Side-chain edits in a minibinder against a plasmid replication, integration and excision activator

The target was the plasmid replication, integration and excision activator from Micromonosporaceae.

Target sequence: MGRLLLDTSKVSYEVAVNPVPKLDQSGQQKFDRETKQPMWAVQLYALSEGSAEVINVTVVSPVMPAVAVRQPVVPMDLEALPWVNDRDGKVRSGVAFRASALTAMETAGV

Starting minibinder sequence: SMSEEEEKEFEEKRAIIMEIMRIAFKYGYFAEYGEVGEGDGTDAAALNAIIALWNALMNMSVEDLRELLRRLRGIESKEEVKRLVAEFDKANAQ

Folding the sequences together gives this model.
């Protein structure tokens, strides 16, 4: 399954928790293979008309994204990466999210 | 922004938390929540548990983090990791 570029123009995003290093199975920070930069996990509320969801977005950046809980943001180049893993007939699936950056928005008062 | 002193303490805190997370992974603390994949294939429950523990640790003082790490370095089992993290999390909630 390929990468799906998402239209963010009708969804409001707000940082749900402060960013954390994205960790591998040994508890060390993951690095992107192409850019060699560290990866960060950022949890966002995705708020649209009549709906709210929590998504975990991976951001590749040399420094921790400078955003904090409750900060409105726009995830730049937001992609959904559907994945499927089949081990001995046990199928696991999900959707990962990736953005090139998080652009902080001013708190508009709603 | 932060002073030099605040930046040093924040970095020490993050370094301690990184080591605590390494120990938690080593003893399978997150395995009951799901698989942490090498690529993008990490189960959402496992990722949520990792984020939750990280943020609980960030809410602790550096002193408590140092003590938690000291105690974690002396253990050899997943059950002890769970007990210690729960003990410190309960104390932090007070």
């Amino acid at each position: 399954m390929g990468r799906l570029l998402l239209d963010t123009s009708k969804v409001s995003y707000e940082v749900a928790v402060n960013p954390v290093p994205k960790l591998d199975q040994s508890g060390q920070q993951k690095f992107d293979r192409e850019t060699k930069q560290p990866m960060w996990a950022v949890q966002l509320y995705a708020l649209s008309e009549g709906s709210a969801e929590v998504i975990n977005v991976t951001v590749v950046s040399p420094v921790m994204p400078a955003v904090a809980v409750r900060q409105p943001v726009v995830p730049m180049d937001l992609e959904a990466l559907p994945w499927v893993n089949d081990r001995d007939g046990k199928v696991r699936s999900g959707v990962a999210f990736r953005a090139s950056a998080l652009t902080a928005m001013e708190t508009a008062g709603v | 922004s932060m002073s030099e002193e605040e930046e040093k303490e924040f970095e020490e805190k993050r370094a301690i938390i990184m080591e605590i997370m390494r120990i938690a992974f080593k003893y399978g603390y997150f395995a009951e929540y799901g698989e942490v994949g090498e690529g993008d294939g990490t189960d959402a429950a496992a990722l949520n548990a990792i984020i939750a523990l990280w943020n609980a640790l960030m809410n602790m003082s550096v002193e408590d983090l140092r003590e938690l790490l000291r105690r974690l370095r002396g253990i050899e089992s997943k059950e002890e990791v769970k007990r210690l993290v729960a003990e410190f999390d309960k104390a932090n909630a007070q």

All structures and binding outcomes described here were predicted by computation, and none was measured in an assay.

1. The affinity of the design carrying F25A and D43Y was estimated to be far lower than that of the starting sequence, which remained the current lead. In the lead, Phe25 of the binder's first helix lay against target Leu23, Gln25, Ser26 and Gly27, while Asp43, in a binder loop, formed a salt bridge with target Arg92. The variant could not be placed reliably on the target. Losing either the aromatic ring or the negative charge might have contributed, but the two effects could not be separated.

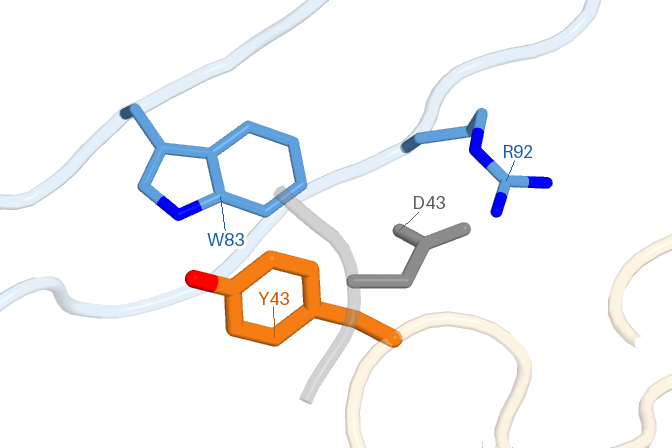
D43Y near target Trp83 and Arg92, with the variant laid onto the earlier design's pose, the old side chain in gray, the new one in orange and target residues in blue. Here and below, any dashes link polar atoms that lie close in one sampled model; the text counts only contacts that most of the models share.

2. The modeled complex suggested that I51R greatly loosened binding relative to the current lead. Ile51, in the binder's third helix, had only grazed target Val17, Val20, Ala41, Gln43 and Asn56, and with arginine there no dependable binding arrangement emerged. A long, charged side chain was probably hard to accommodate beside this partly nonpolar patch, however light the original contact.

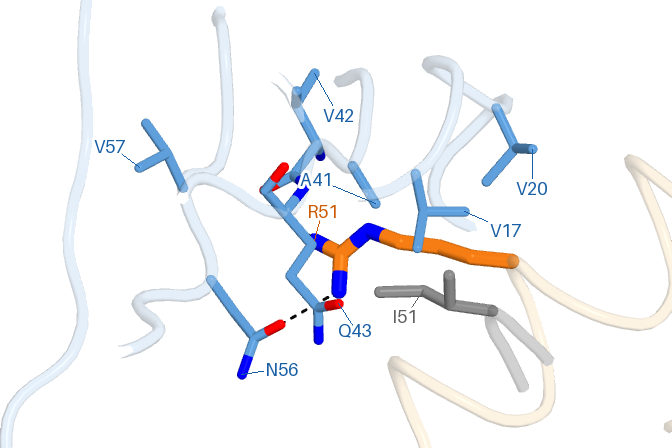
I51R among target Val17, Val20, Ala41, Gln43 and Asn56.

3. Were the binder to take on N48L, the predicted result would be a large loss of binding against the current lead. Asn48 of the binder's third helix had hydrogen-bonded to target Gln43 and Asn56. Leucine is similar in size, but its side chain can neither donate nor accept a hydrogen bond. The variant's position on the target was uncertain, so the loss of those polar pairings was a likely explanation only.

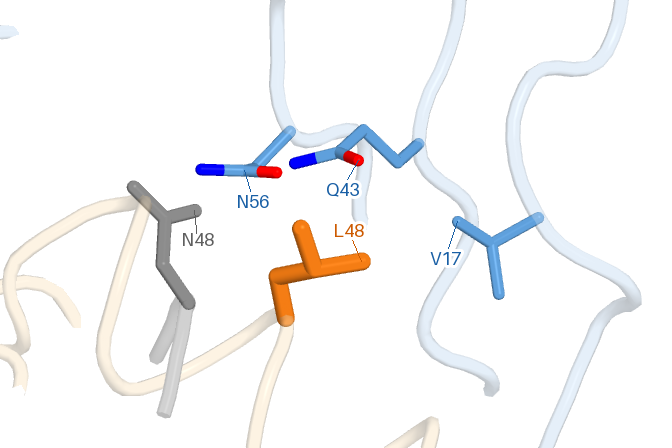
N48L beside target Val17, Gln43 and Asn56.

4. Following F25Y and E38R, the complex was computed to be much less stable than that of the current lead. The first edit added a hydroxyl to the ring that rested on the target loop from Leu23 to Gly27. The second reversed the charge of binder Glu38, which had formed a salt bridge with target Arg33. Repulsion between the arginines was plausible, as was a poor fit for the hydroxyl, but no trustworthy bound structure was obtained and neither edit could be singled out.

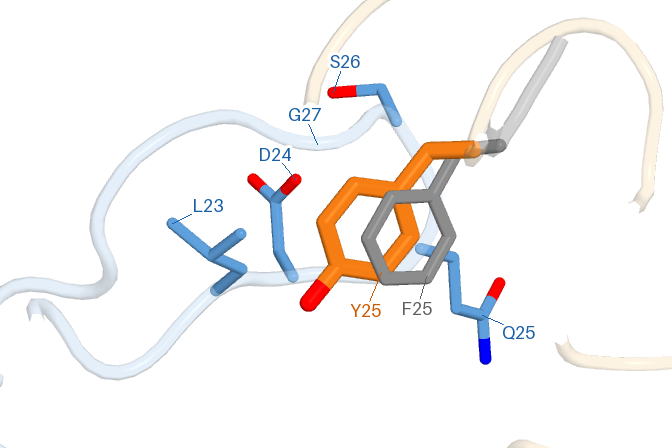
F25Y, laid onto the earlier design's pose, beside the target loop from Leu23 to Gly27.

5. The L47F design's affinity was estimated to be lower than that of the current lead. Leu47, in the binder's third helix, had rested against target Asn56, whereas the phenylalanine variant had no well-defined placement. The larger, more rigid ring may have fitted poorly against this polar neighbor.

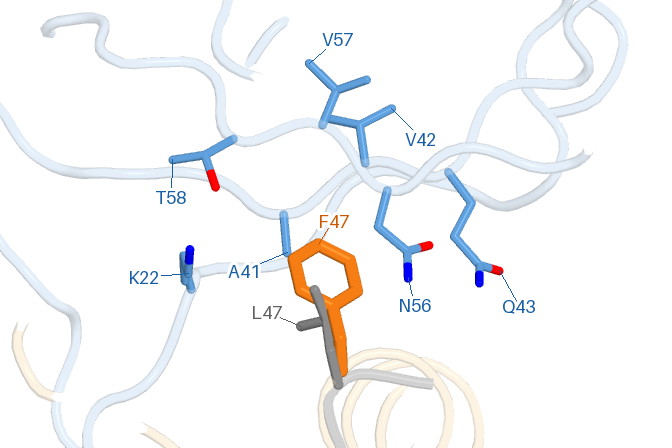
L47F with target Lys22, Ala41, Gln43, Asn56 and Thr58.

6. Modeling suggested that T42P with L47E left binding about the same as in the current lead, and the pair was not carried forward. Binder Glu47 exchanged leucine's contact with target Asn56 for a salt bridge to target Lys22, and binder Ile51 settled against target Ala41. In the binder loop, Thr42 had brushed target Trp83, and Pro42 only brushed target Lys22. Meanwhile, binder Gly39 lost its backbone hydrogen bond to target Lys30, and binder Asp40 lost its packing against target Ala96. The gains along the helix may have been offset by the losses in the loop, so a neutral pair did not imply that each edit was neutral.

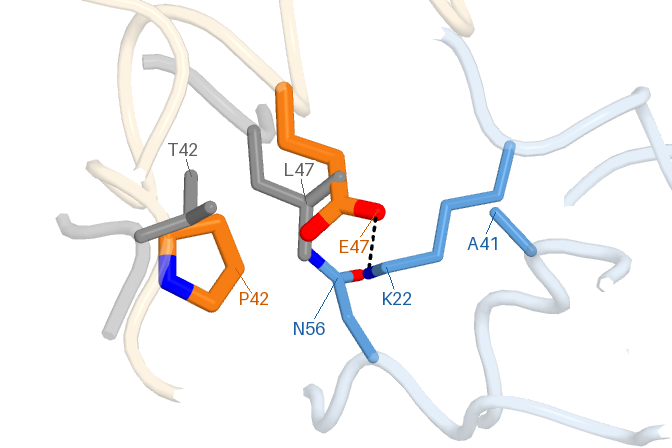
L47E and T42P with target Lys22, Ala41 and Asn56.

7. Adopting R22K was predicted to improve binding over the current lead. Arg22, in the binder's first helix, had made only glancing contact with target Ser26 and Gly27, whereas lysine packed against Gly27. Because the positive charge was retained, the benefit probably came from shape, with the slimmer side chain fitting more closely against the target loop. This design became the current lead.

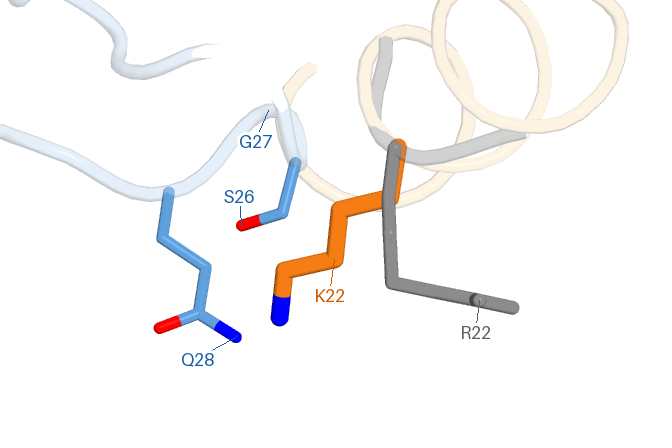
R22K beside target Ser26, Gly27 and Gln28.

8. After M18Y and N55F, the modeled complex was far less stable than that of the current lead. Met18 of the binder's first helix had lain against target Leu23 and Gln28, and Asn55 of its third helix had hydrogen-bonded to the backbone of target Asn18. Both edits introduced bulky rings, one replacing a flexible chain and the other a polar amide. Crowding or the missing hydrogen bond could have been responsible, but the variant's contacts were too uncertain to tell.

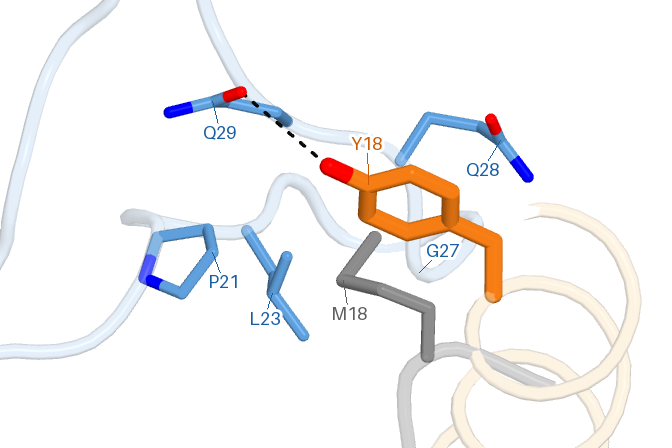
M18Y near target Pro21, Leu23, Gly27, Gln28 and Gln29.

9. The affinity of the design combining G41E and L47E was estimated to be far higher than that of the current lead. In the binder loop, Glu41 kept the backbone hydrogen bond that glycine had made to target Arg92, while adding packing against target Trp83 and a hydrogen bond to target Asn85. Binder Glu47 again formed a salt bridge with target Lys22, this time retaining the contact with target Asn56. Target Lys30 gained a hydrogen bond with binder Thr42 and lost one with the backbone of binder Glu38. Glutamate seemed to suit both sites, offering methylene groups for packing and a carboxylate for polar partners, although this design could not apportion the credit. Both edits entered the current lead.

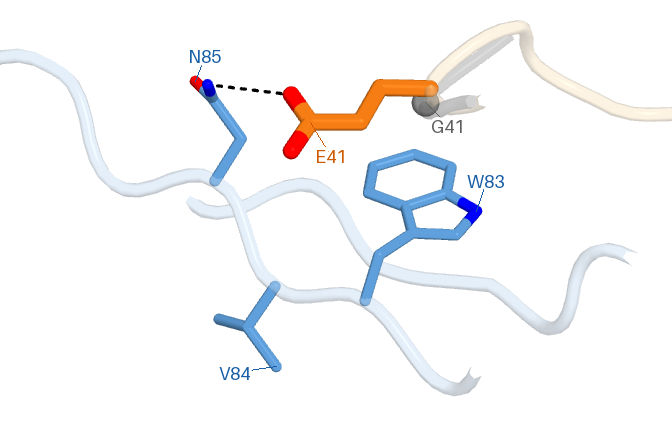
G41E beside target Trp83, Val84 and Asn85.

10. The modeled complex indicated that E47M loosened binding relative to the current lead. Methionine still lay against target Asn56 but could not maintain the salt bridge to target Lys22. Binder Asp40 paired with that lysine instead, evidently without making up the difference. This single edit suggested that the negative charge at binder position 47 was useful in its own right, and Glu47 was retained.

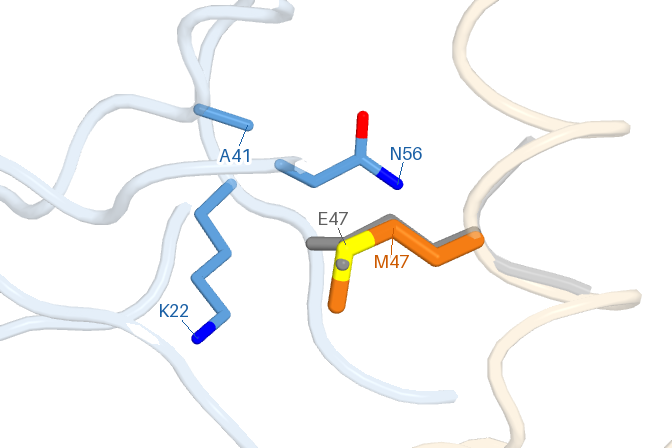
E47M with target Lys22, Ala41 and Asn56.

11. Were the current lead to take on F25L, essentially no change in binding would be expected. Binder Phe25 had packed against target Leu23, Gln25, Ser26 and Gly27, while the smaller leucine merely skimmed that loop. The reduced contact did not explain the unchanged outcome, which suggested that the aromatic ring was dispensable when leucine took its place. The lead kept Phe25.

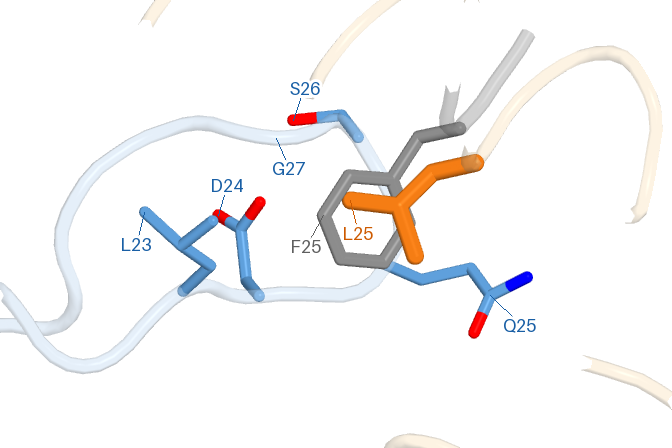
F25L beside target Leu23, Asp24, Gln25, Ser26 and Gly27.

12. Following R14F and I75A, the complex was predicted to be more stable than that of the current lead. Arg14, in the binder's first helix, had rested on target Trp40, and phenylalanine reached both Trp40 and target Pro21. Tryptophan and proline offer ring surfaces that commonly pair well with an aromatic side chain. Binder position 75, in a loop, made no persistent target contact as either isoleucine or alanine. The contacts therefore pointed toward R14F, but no design isolated it, and both edits passed into the current lead.

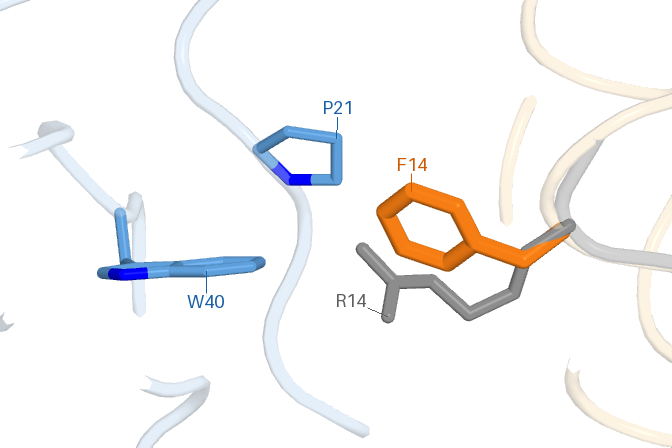
R14F with target Pro21 and Trp40.

13. The design with G39Q and D43W had an estimated affinity far below that of the current lead. Binder Gln39 preserved the backbone hydrogen bond to target Lys30, added hydrogen bonds to the backbone of target Phe31 and Arg33, and packed against Arg33. Binder Trp43, however, gave up aspartate's salt bridge to target Arg92 and made only faint contact with target Trp83, Arg92 and Ser93. The backbone of binder Glu41 also lost its hydrogen bond to Arg92. The losses around this arginine may have outweighed the new contacts, though a cost from replacing the flexible glycine could not be excluded.

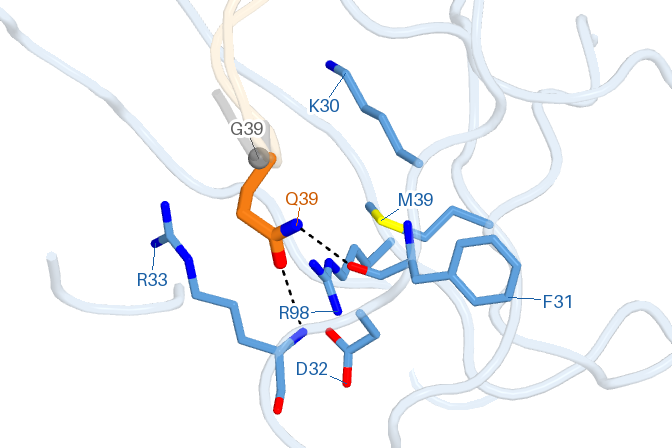
G39Q near target Lys30, Phe31, Asp32 and Arg33.

14. The model suggested that D40Q weakened binding compared with the current lead. In the binder loop, Asp40 had packed against target Ala96 and formed a salt bridge with target Arg98. Neutral glutamine kept the packing but lost the bridge, and binder Thr42 lost its hydrogen bond to target Lys30. The short acidic side chain thus appeared to complement the arginine and perhaps to help position the neighboring loop residues.

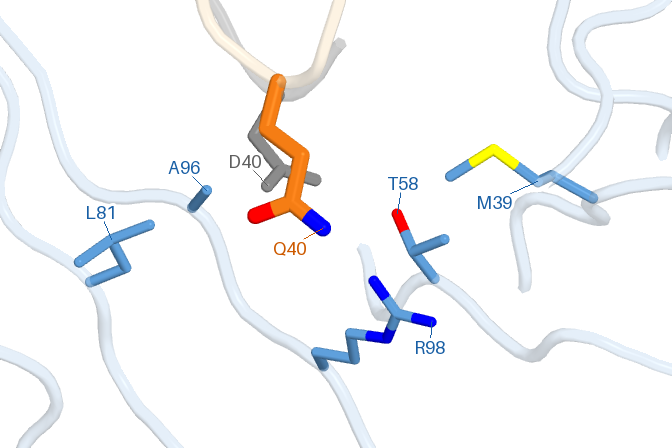
D40Q among target Met39, Thr58, Leu81, Ala96 and Arg98.

15. Introducing F25V and D40F into the current lead was predicted to cause a large loss of binding. No convincing bound arrangement was found, leaving only the former contacts as a guide. Phenylalanine at binder position 40 could not form the salt bridge to target Arg98 and may have been too bulky beside target Ala96. Valine at binder position 25 offered less reach toward the target loop around Leu23 and generally favors helices less than leucine does. The share of each edit remained unknown.

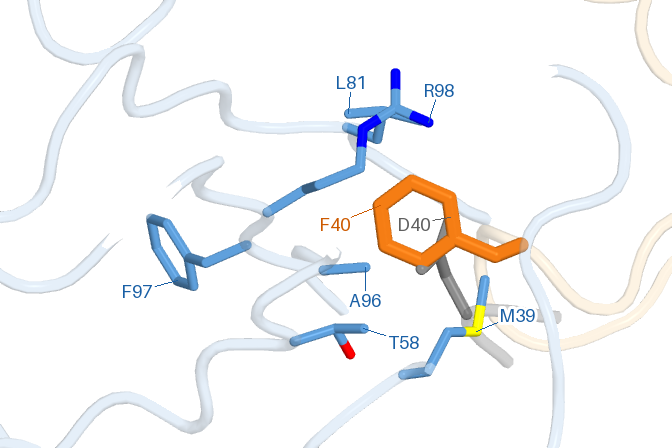
D40F among target Met39, Leu81, Ala96, Phe97 and Arg98.

16. With V36T and I51H, the computed complex was much less stable than that of the current lead. Val36 of the binder loop had packed against target Asp24 and Gln25; threonine stayed against Asp24, hydrogen-bonded to the side chain and backbone of Gln25, and used its own backbone to bond to target Lys30. Binder Ile51 had packed against target Val20, and histidine extended this to target Val17, Ala41 and Val42. These added contacts did not explain the outcome. One possibility, consistent with I51R, was that burying a polar side chain against this nonpolar patch cost more than the packing returned.

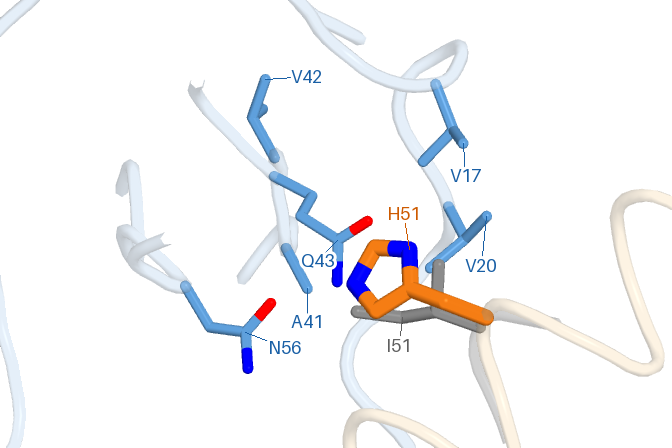
I51H among target Val17, Val20, Ala41 and Val42.

The best design overall was design 12, which carried R14F, R22K, G41E, L47E and I75A. It was predicted to bind far better than the starting sequence, and its interface was modeled with confidence.

Final sequence: SMSEEEEKEFEEKFAIIMEIMKIAFKYGYFAEYGEVGEGDETDAAAENAIIALWNALMNMSVEDLRELLRRLRGAESKEEVKRLVAEFDKANAQ

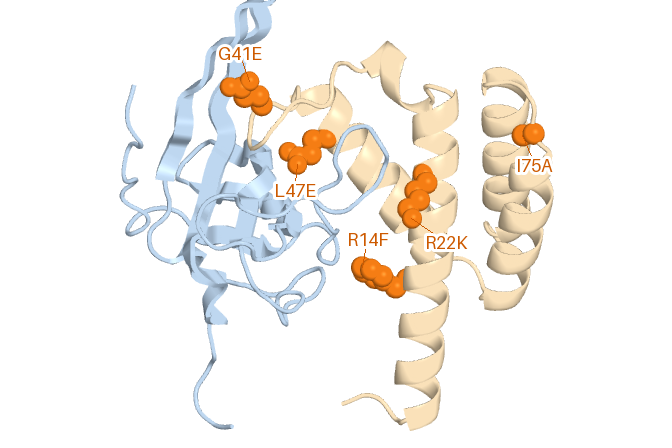
The whole final complex, with the target in pale blue, the binder in pale orange and the side chains that differ from the start as orange spheres.

The predictions favored a binder that met the target's basic residues with acidic side chains. Binder Glu35 paired with target Arg87 and Arg92, Asp40 with target Arg98, Asp43 with target Arg92, and Glu47 with target Lys22. Single edits supported the charges at positions 40 and 47 most directly, along with the amide of binder Asn48 facing target Gln43 and Asn56. Within the acidic loop, binder Glu41 engaged target Trp83, Asn85 and Arg92, while binder Gly37, Gly39 and Thr42 hydrogen-bonded to target Lys30.

Elsewhere, the models favored mostly nonpolar packing from the helices: binder Phe14 against target Pro21 and Trp40, Met18 and Met21 against target Leu23, and Ile51 and Trp54 against target Val20. Lysine was preferred to arginine at binder position 22, and either phenylalanine or leucine served at position 25. The predictions argued against neutralizing binder Asp40 or Glu47, replacing Asn48 with leucine, or placing phenylalanine at position 47 or arginine at position 51. On the weaker evidence of paired edits, they also disfavored aromatic residues at binder positions 18, 40, 43 and 55, a charge reversal at position 38, and histidine at position 51.